User: The target is protein adenylyltransferase from Methanobrevibacter, and the sequence shown may be one domain of it.
Target sequence: MNRKEIAIDFANSLNHPEIEKIILFGSVARGDDTEDSDIDVIIFVANERDEFKINDDVYTKVMDIVCNNMEYISAKIININHYNKYKHNAFYSNVDKEGVILA
Starting binder: MEPVRLTMERDGDRVTLTLELTPEAAERLRKKRPKMERYLKALHAFAKQLVKGGDVEKARQKVKNFGEMVKRNAQ

Structure prediction before any mutation:
Amino acid sequence: MNRKEIAIDFANSLNHPEIEKIILFGSVARGDDTEDSDIDVIIFVANERDEFKINDDVYTKVMDIVCNNMEYISAKIININHYNKYKHNAFYSNVDKEGVILA
Amino acid sequence: MEPVRLTMERDGDRVTLTLELTPEAAERLRKKRPKMERYLKALHAFAKQLVKGGDVEKARQKVKNFGEMVKRNAQ
């Protein structure tokens, strides 16, 4: 299973109403990933404290992918209001430029 | 002598993972999976969390599954 397929399956497995969207970014999204690359993913949640509602499930699924595929999803859970407030910073600008919406 | 053996030992909440490799398996794994130490550290933390939560059998299964992946990557 290729890295984009792994990222899509990961995103589709997260059935949480708190999630606004999930974006693949970084070298896998650009198509220039190497053997050492992580699969970079941002999970946007609606509310400030929603990370705590989903983080155990996210962590479990990341570890299942390590165990089953020997791939690492570097998942960041970000409040959408934080993103909107700071979206002109370099990090979010790169995510907007190269990101691929997974869910 | 198996080329890869990954075992989990538990003493209460303490978890020890042991990865045993033949020199040939170690060299292949080093080339193919340079981040192996990172994955092993993550597995150890996950196994400790599962054991602390009472899910010892789930921890053993995760360690077993990872061991099979290491075997594939060391061939």
């Amino acid at each position: 299973m290729n890295r984009k397929e792994i990222a899509i399956d990961f995103a589709n497995s997260l059935n949480h109403p708190e999630i606004e969207k999930i974006i693949l970014f970084g070298s896998v999204a650009r198509g220039d990933d190497t053997e050492d690359s992580d699969i970079d993913v941002i999970i946007f949640v609606a509310n400030e404290r929603d990370e705590f509602k989903i983080n155990d499930d996210v962590y479990t699924k990341v570890m299942d992918i390590v165990c089953n595929n020997m791939e690492y999803i570097s998942a960041k859970i970000i409040n959408i209001n934080h993103y909107n407030k700071y979206k002109h910073n370099a990090f979010y600008s790169n995510v907007d430029k190269e990101g691929v919406i997974l869910a | 002598m198996e080329p890869v053996r990954l075992t989990m030992e538990r003493d209460g909440d303490r978890v020890t993972l042991t990865l045993e490799l033949t020199p040939e398996a170690a060299e292949r794994l080093r080339k193919k999976r340079p981040k192996m130490e990172r994955y092993l550290k993550a597995l150890h933390a996950f196994a400790k969390q599962l054991v602390k939560g009472g899910d010892v059998e789930k921890a053993r299964q995760k360690v077993k599954n990872f061991g099979e992946m290491v075997k594939r990557n060391a061939q």
Every structure and every effect on binding discussed here is a structure prediction model's reasonable guess, not a measurement. Take the starting binder as the template. Is its interaction with the target likely to be reinforced by K35→Y together with A45→I, both on helix 2?

Expert: No, the predictions have it undermined. In the template, binder K35 forms a salt bridge with target D38, lies against target D36 and H-bonds to that residue's backbone. Binder A45 only grazes target Y59. The model can't place either new side chain with confidence. Tyrosine has no positive charge to offer those two aspartates, which may be part of the problem, but the edits came together and can't be separated. The template stays as it was.

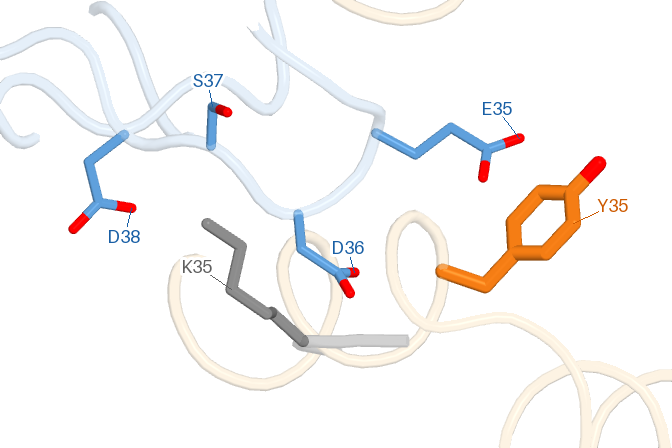
K35→Y laid onto the earlier design's pose, with the old side chain gray, the new one orange and target residues E35, D36, S37 and D38 blue. These views use one predicted model apiece and draw its polar contacts as dashes; a bond that most other predictions lack is treated as absent in the text.

User: Before I put Y39→Q on the order sheet, tell me: does it hurt binding to the target? It's on helix 2 as well.

Expert: Yes, predicted binding suffers. Binder Y39 rests on target V66 and M70, two greasy side chains. Q39 has no reliable position in the model. Glutamine is polar and lacks the aromatic ring, so it probably makes a poorer partner for that surface. Y39 is kept.

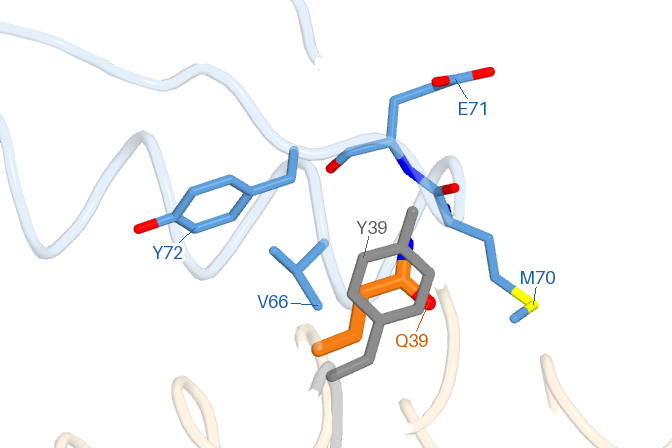
Y39→Q beside target residues V66, M70, E71 and Y72.

User: Over on helix 3, what's the verdict on M69→F plus V70→F?

Expert: Unfavourable, with weaker predicted binding. Binder M69 lies across target N68, N69 and M70, while binder V70 only brushes target M70. Neither phenylalanine gets a trustworthy placement. Two bulkier, stiffer side chains may not fit where the old ones did, though the pair doesn't show which one matters. Neither goes forward.

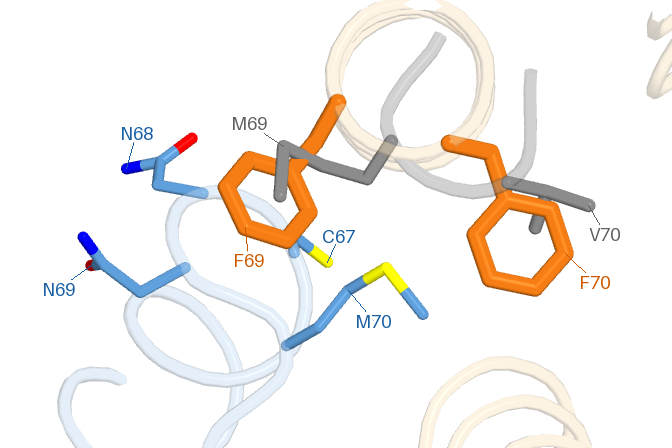
M69→F and V70→F beside target residues C67, N68, N69 and M70.

User: Back to K35. Is the interaction with the target likely to be reinforced by K35→H with N65→S?

Expert: No, it's likely undermined, by the model's estimate. K35 again stands to lose its salt bridge with target D38 and its contacts with target D36. Binder N65, on helix 3, has only a light touch on target C67 and N68. Both replacements are poorly resolved. Histidine is mostly uncharged at neutral pH, so it is probably a weaker match for aspartates than lysine is. The share due to N65→S is unknown, and the template is unchanged.

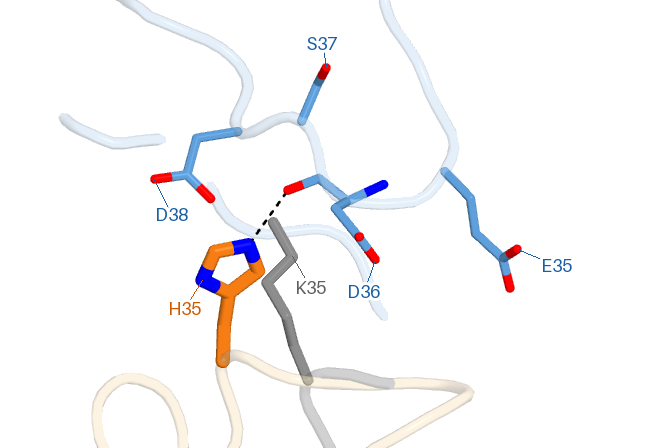
K35→H beside target residues E35, D36, S37 and D38.

User: Before I put A42→F and M69→Y on the order sheet, tell me: do they hurt binding to the target?

Expert: Yes, the mutant is predicted to bind less well. Binder A42, on helix 2, sits against target M63, and M69 covers target N68, N69 and M70. The model is unsure where either aromatic ring goes. Both edits add bulk at positions already touching the target, so crowding is a plausible cause, but neither can be blamed alone. Both are dropped.

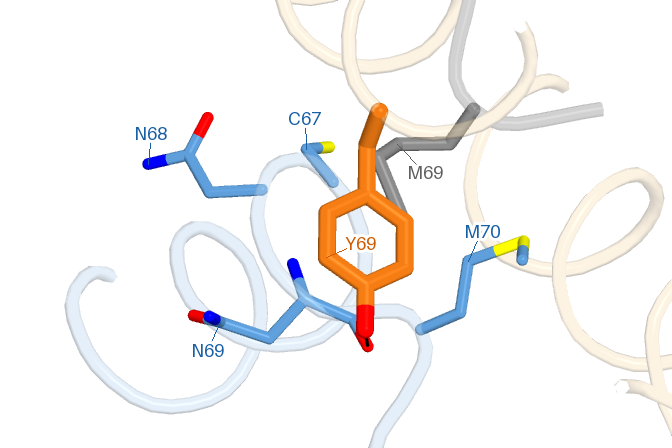
M69→Y beside target residues C67, N68, N69 and M70.

User: What's the verdict on F66→E, on helix 3?

Expert: Unfavourable: the computed binding is weaker. Binder F66 packs against target V66 and M70. E66 has no dependable pose, so its new contacts can't be read. The likely reason is simple: a negative charge is a poor substitute for a greasy ring against valine and methionine. F66 stays.

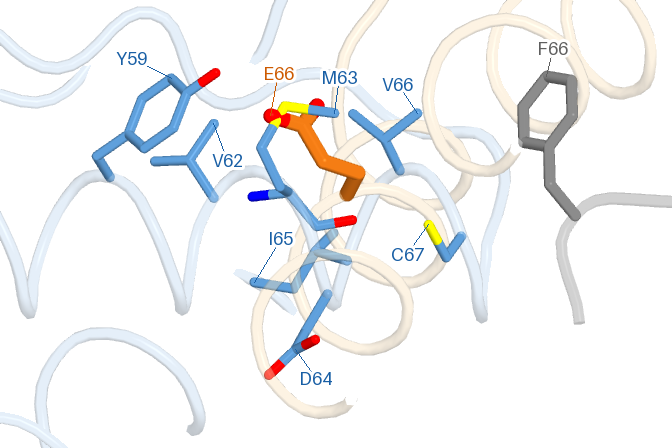
F66→E laid onto the earlier design's pose, near target residues Y59, V62, M63, D64, I65, V66 and C67.

User: K62 is also on helix 3. Is the interaction with the target likely to be reinforced by K62→Y?

Expert: Yes, likely reinforced, and by a large predicted margin. Binder K62 has a salt bridge with target D64 and nothing else. Y62 exchanges it for an H-bond to the same aspartate, and also packs on target M63, D64 and C67. The gain probably comes from adding an aromatic surface without giving up a polar link to D64. Nearby, binder K35 shifts its backbone H-bond from target D36 to target E35. This was the only edit, so the mutant becomes the new template.

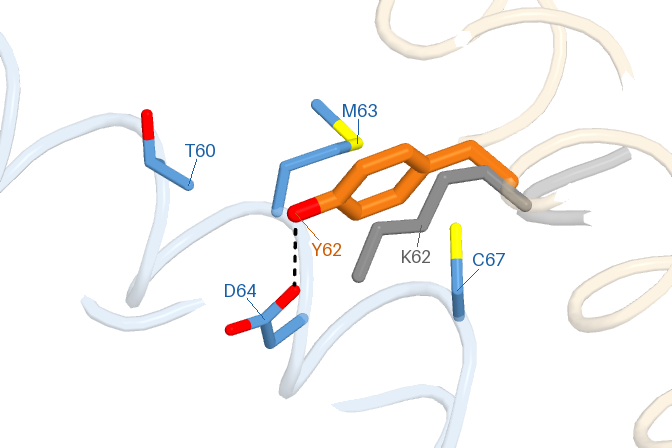
K62→Y beside target residues T60, M63, D64 and C67.

User: With Y62 in the template, before I put Y39→F and M69→L on the order sheet, tell me: do they hurt binding to the target?

Expert: Yes, binding is expected to suffer. In this template, binder Y39 packs on target V66, M70, E71 and Y72 and H-bonds to the backbone of Y72. F39 keeps all the packing but loses the H-bond. L69 keeps target C67 and M70 but drops N68 and N69. Losing the hydroxyl and some of the methionine's reach could each contribute, and the pair doesn't divide the blame. The template holds.

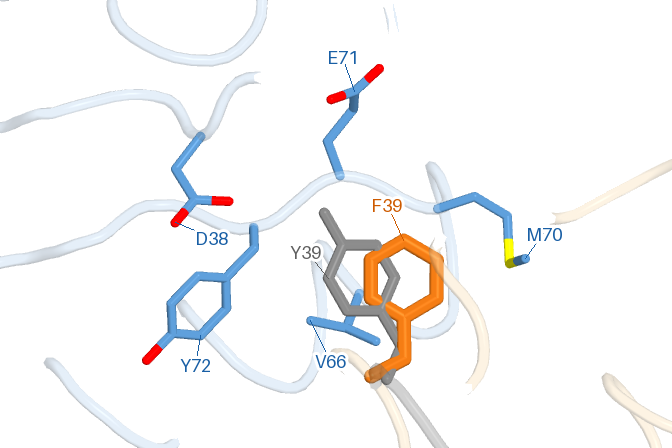
Y39→F beside target residues D38, V66, M70, E71 and Y72.

User: What's the verdict on L43→F, on helix 2?

Expert: Unfavourable, with much weaker predicted binding. Yet binder L43 only skims target M63 and C67, and F43 does the same. Some contacts of binder K32, R33, K35 and R38 rearrange, with gains as well as losses. The contacts don't account for so large a drop; a bulkier ring fitting badly is possible, but that is a guess. L43 remains.

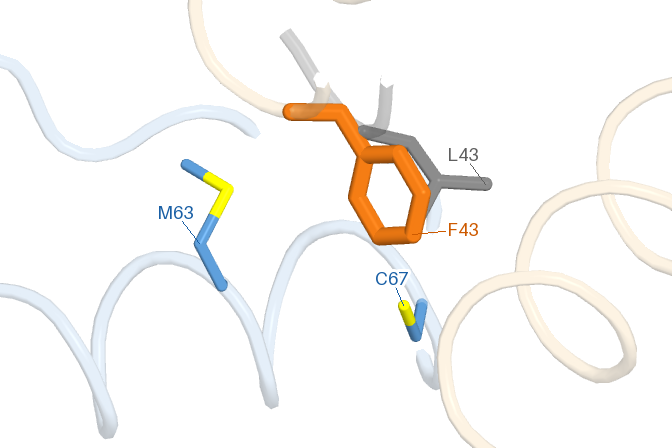
L43→F beside target residues M63 and C67.

User: Is the interaction with the target likely to be reinforced by Y39→D with F46→M, both on helix 2?

Expert: No, likely undermined, and the predicted loss is large. Y39 has its packing on target V66, M70, E71 and Y72 and its H-bond to the Y72 backbone at stake. Binder F46 packs on target T60 and M63. Neither D39 nor M46 is placed with confidence. Aspartate brings a negative charge to a spot that includes greasy residues and target E71, a likely mismatch, though M46 may share the blame. Both originals stay.

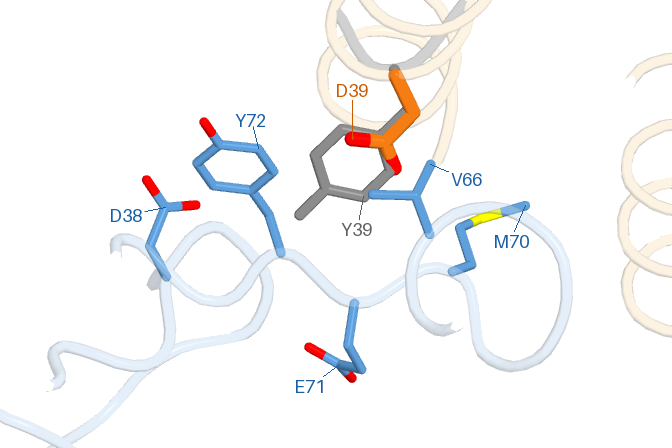
Y39→D laid onto the earlier design's pose, near target residues D38, V66, M70, E71 and Y72.

User: Before I put Y39→F and Y62→N on the order sheet, tell me: do they hurt binding to the target?

Expert: Yes, badly, according to the model. Y62 is the residue packing on target M63, D64 and C67 while H-bonding to D64, and Y39 has the contacts just described. Neither replacement settles into a clear pose. Asparagine is polar but much smaller and has no ring, so it probably can't cover the same surface. F39 may add to the damage. Both tyrosines are retained.

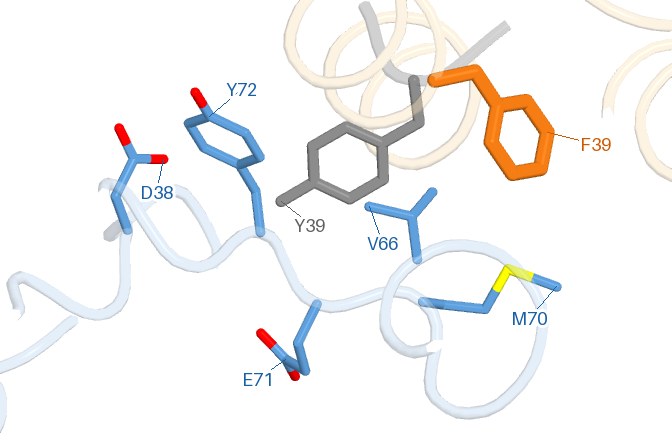
Y39→F beside target residues D38, V66, M70, E71 and Y72.

User: What's the verdict on P34→E with Y39→L?

Expert: Favourable: predicted binding improves. The contacts make that surprising. Binder P34 has no steady contact in the template, and E34 ends up near target D36, which has the same charge. L39 still packs on target V66, M70 and Y72 but gives up E71 and the backbone H-bond. Elsewhere, binder R38 gains a salt bridge with target D38. That may help, but the cause isn't clear and neither edit can claim the credit. Both enter the template.

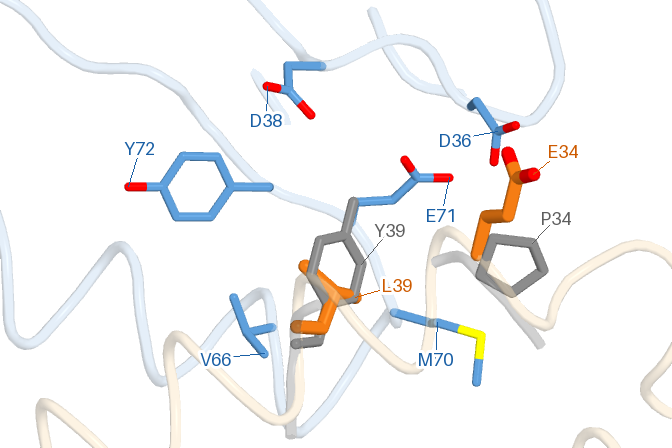
P34→E and Y39→L beside target residues D36, D38, V66, M70, E71 and Y72.

User: Is the interaction with the target likely to be reinforced by K35→W with F66→L?

Expert: No, likely undermined, with a large predicted drop. Binder K35 now has a salt bridge with target E71 and H-bonds to the backbones of target E35 and M70, despite lying near the like-charged target R3. Binder F66 packs on target V66 and C67. Both new side chains are left without a confident position. Tryptophan can't replace lysine's charge beside acidic residues, which is a likely factor; L66 may matter too. The template is untouched.

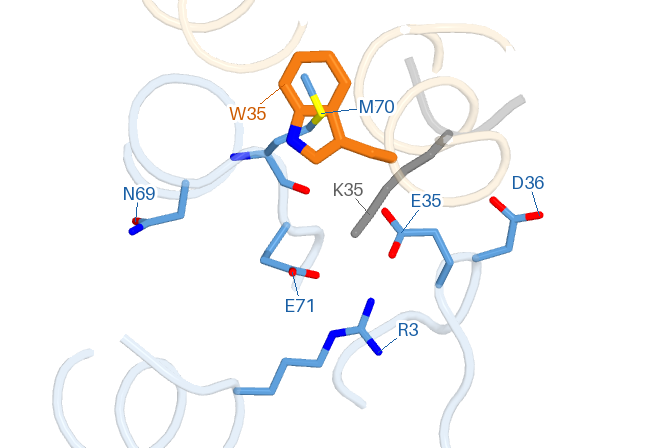
K35→W laid onto the earlier design's pose, near target residues R3, E35, D36, N69, M70 and E71.

User: Before I put L39→Y and K48→E on the order sheet, tell me: do they hurt binding to the target?

Expert: No, the prediction is that they help. Y39 regains its packing on target E71, alongside V66, M70 and Y72, and its H-bond to the Y72 backbone. K48, on helix 2, has no steady target contact, and neither does E48. The restored tyrosine contacts are the visible reason, but K48→E could contribute in a way the contacts don't show. The mutant, which keeps E34, is the new template.

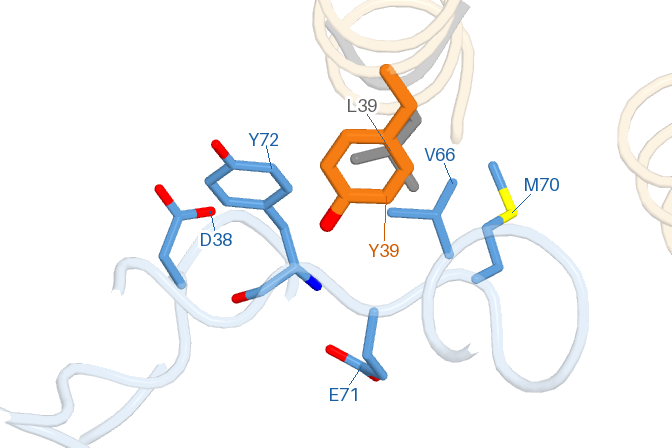
L39→Y beside target residues D38, V66, M70, E71 and Y72.

User: What's the verdict on F46→Y?

Expert: Unfavourable, with far weaker binding predicted. Y46 still packs on target M63, and it gains packing on target Y59 and an H-bond to target T60. However, binder L43, N65 and R72 lose contacts with target M63 and C67. One inference is that the added hydroxyl disturbs a snug fit, and one new H-bond doesn't repay that. F46 is kept.

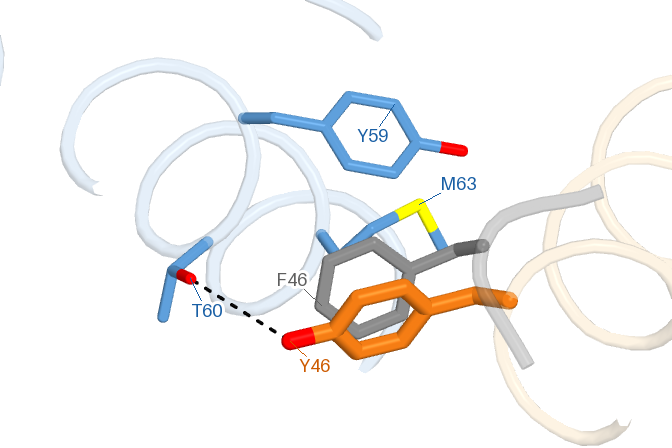
F46→Y beside target residues Y59, T60 and M63.

User: Is the interaction with the target likely to be reinforced by P3→D, in a loop, with A45→S on helix 2?

Expert: No, it's likely left about as is, by prediction. Neither position has a steady target contact before or after the edits, which probably explains the small effect. The template doesn't change.

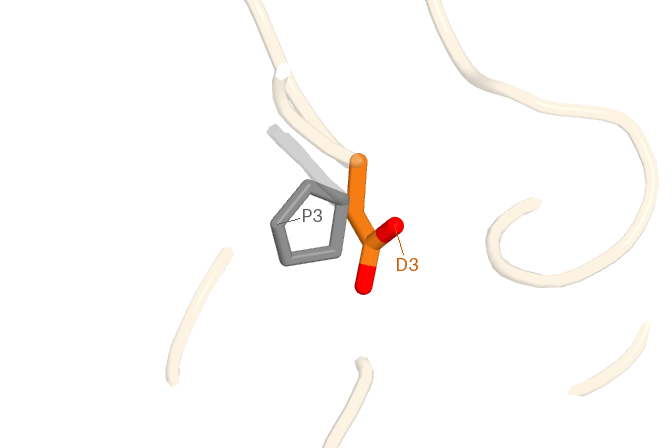
P3→D, with no target residue close enough to be drawn.

User: Before I put R14→K, on strand 2, and A45→S on the order sheet, tell me: do they hurt binding to the target?

Expert: No, they're predicted to be essentially neutral. R14→K preserves the positive charge, and neither position steadily touches the target in either version. The template carries on without them.

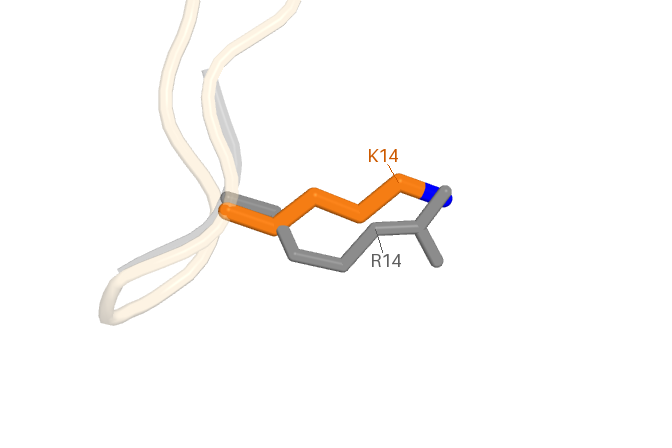
R14→K, with no target residue close enough to be drawn.

User: Which design comes out best overall?

Expert: The mutant that brought in L39→Y and K48→E. It differs from the starting binder by P34→E, K48→E and K62→Y, and is predicted to bind far better.
Best design: MEPVRLTMERDGDRVTLTLELTPEAAERLRKKREKMERYLKALHAFAEQLVKGGDVEKARQYVKNFGEMVKRNAQ

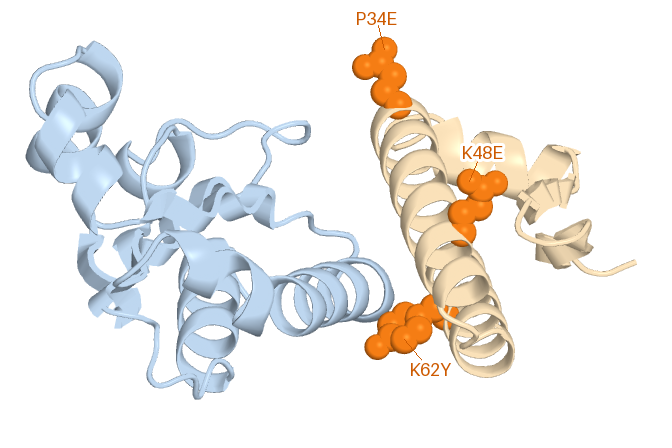
The whole final complex, with the target pale blue, the binder pale orange and the side chains that differ from the start shown as orange spheres.

User: So what does this target want from a binder?

Expert: The predictions favor a greasy, partly aromatic face with polar groups at chosen points. Position 62 gives the clearest lesson: tyrosine, which packs on target M63 and reaches D64, far outdoes lysine. At 46, keep phenylalanine; adding just a hydroxyl is costly. At 43, leucine is preferred to phenylalanine. At 66, keep a greasy ring and avoid negative charge; leucine there was tried only alongside another edit.

Position 39 suits tyrosine, which packs on target V66 and M70 and H-bonds to the Y72 backbone. Glutamine alone is worse, but leucine appeared in a pair that improved, so tyrosine isn't strictly essential. Lysine at 35 suits the acidic stretch around target E35, D36 and D38, and methionine at 69 seems worth keeping. Every replacement at those two positions scored worse, but always with a second edit, so that advice is less certain.

The benefits of E34 and E48 remain unexplained, and E34 even sits near a like charge. Avoid extra bulk where the helices already meet the target, and don't expect much from swaps at positions 3, 14 or 45 like those paired here, which leave predicted binding about the same.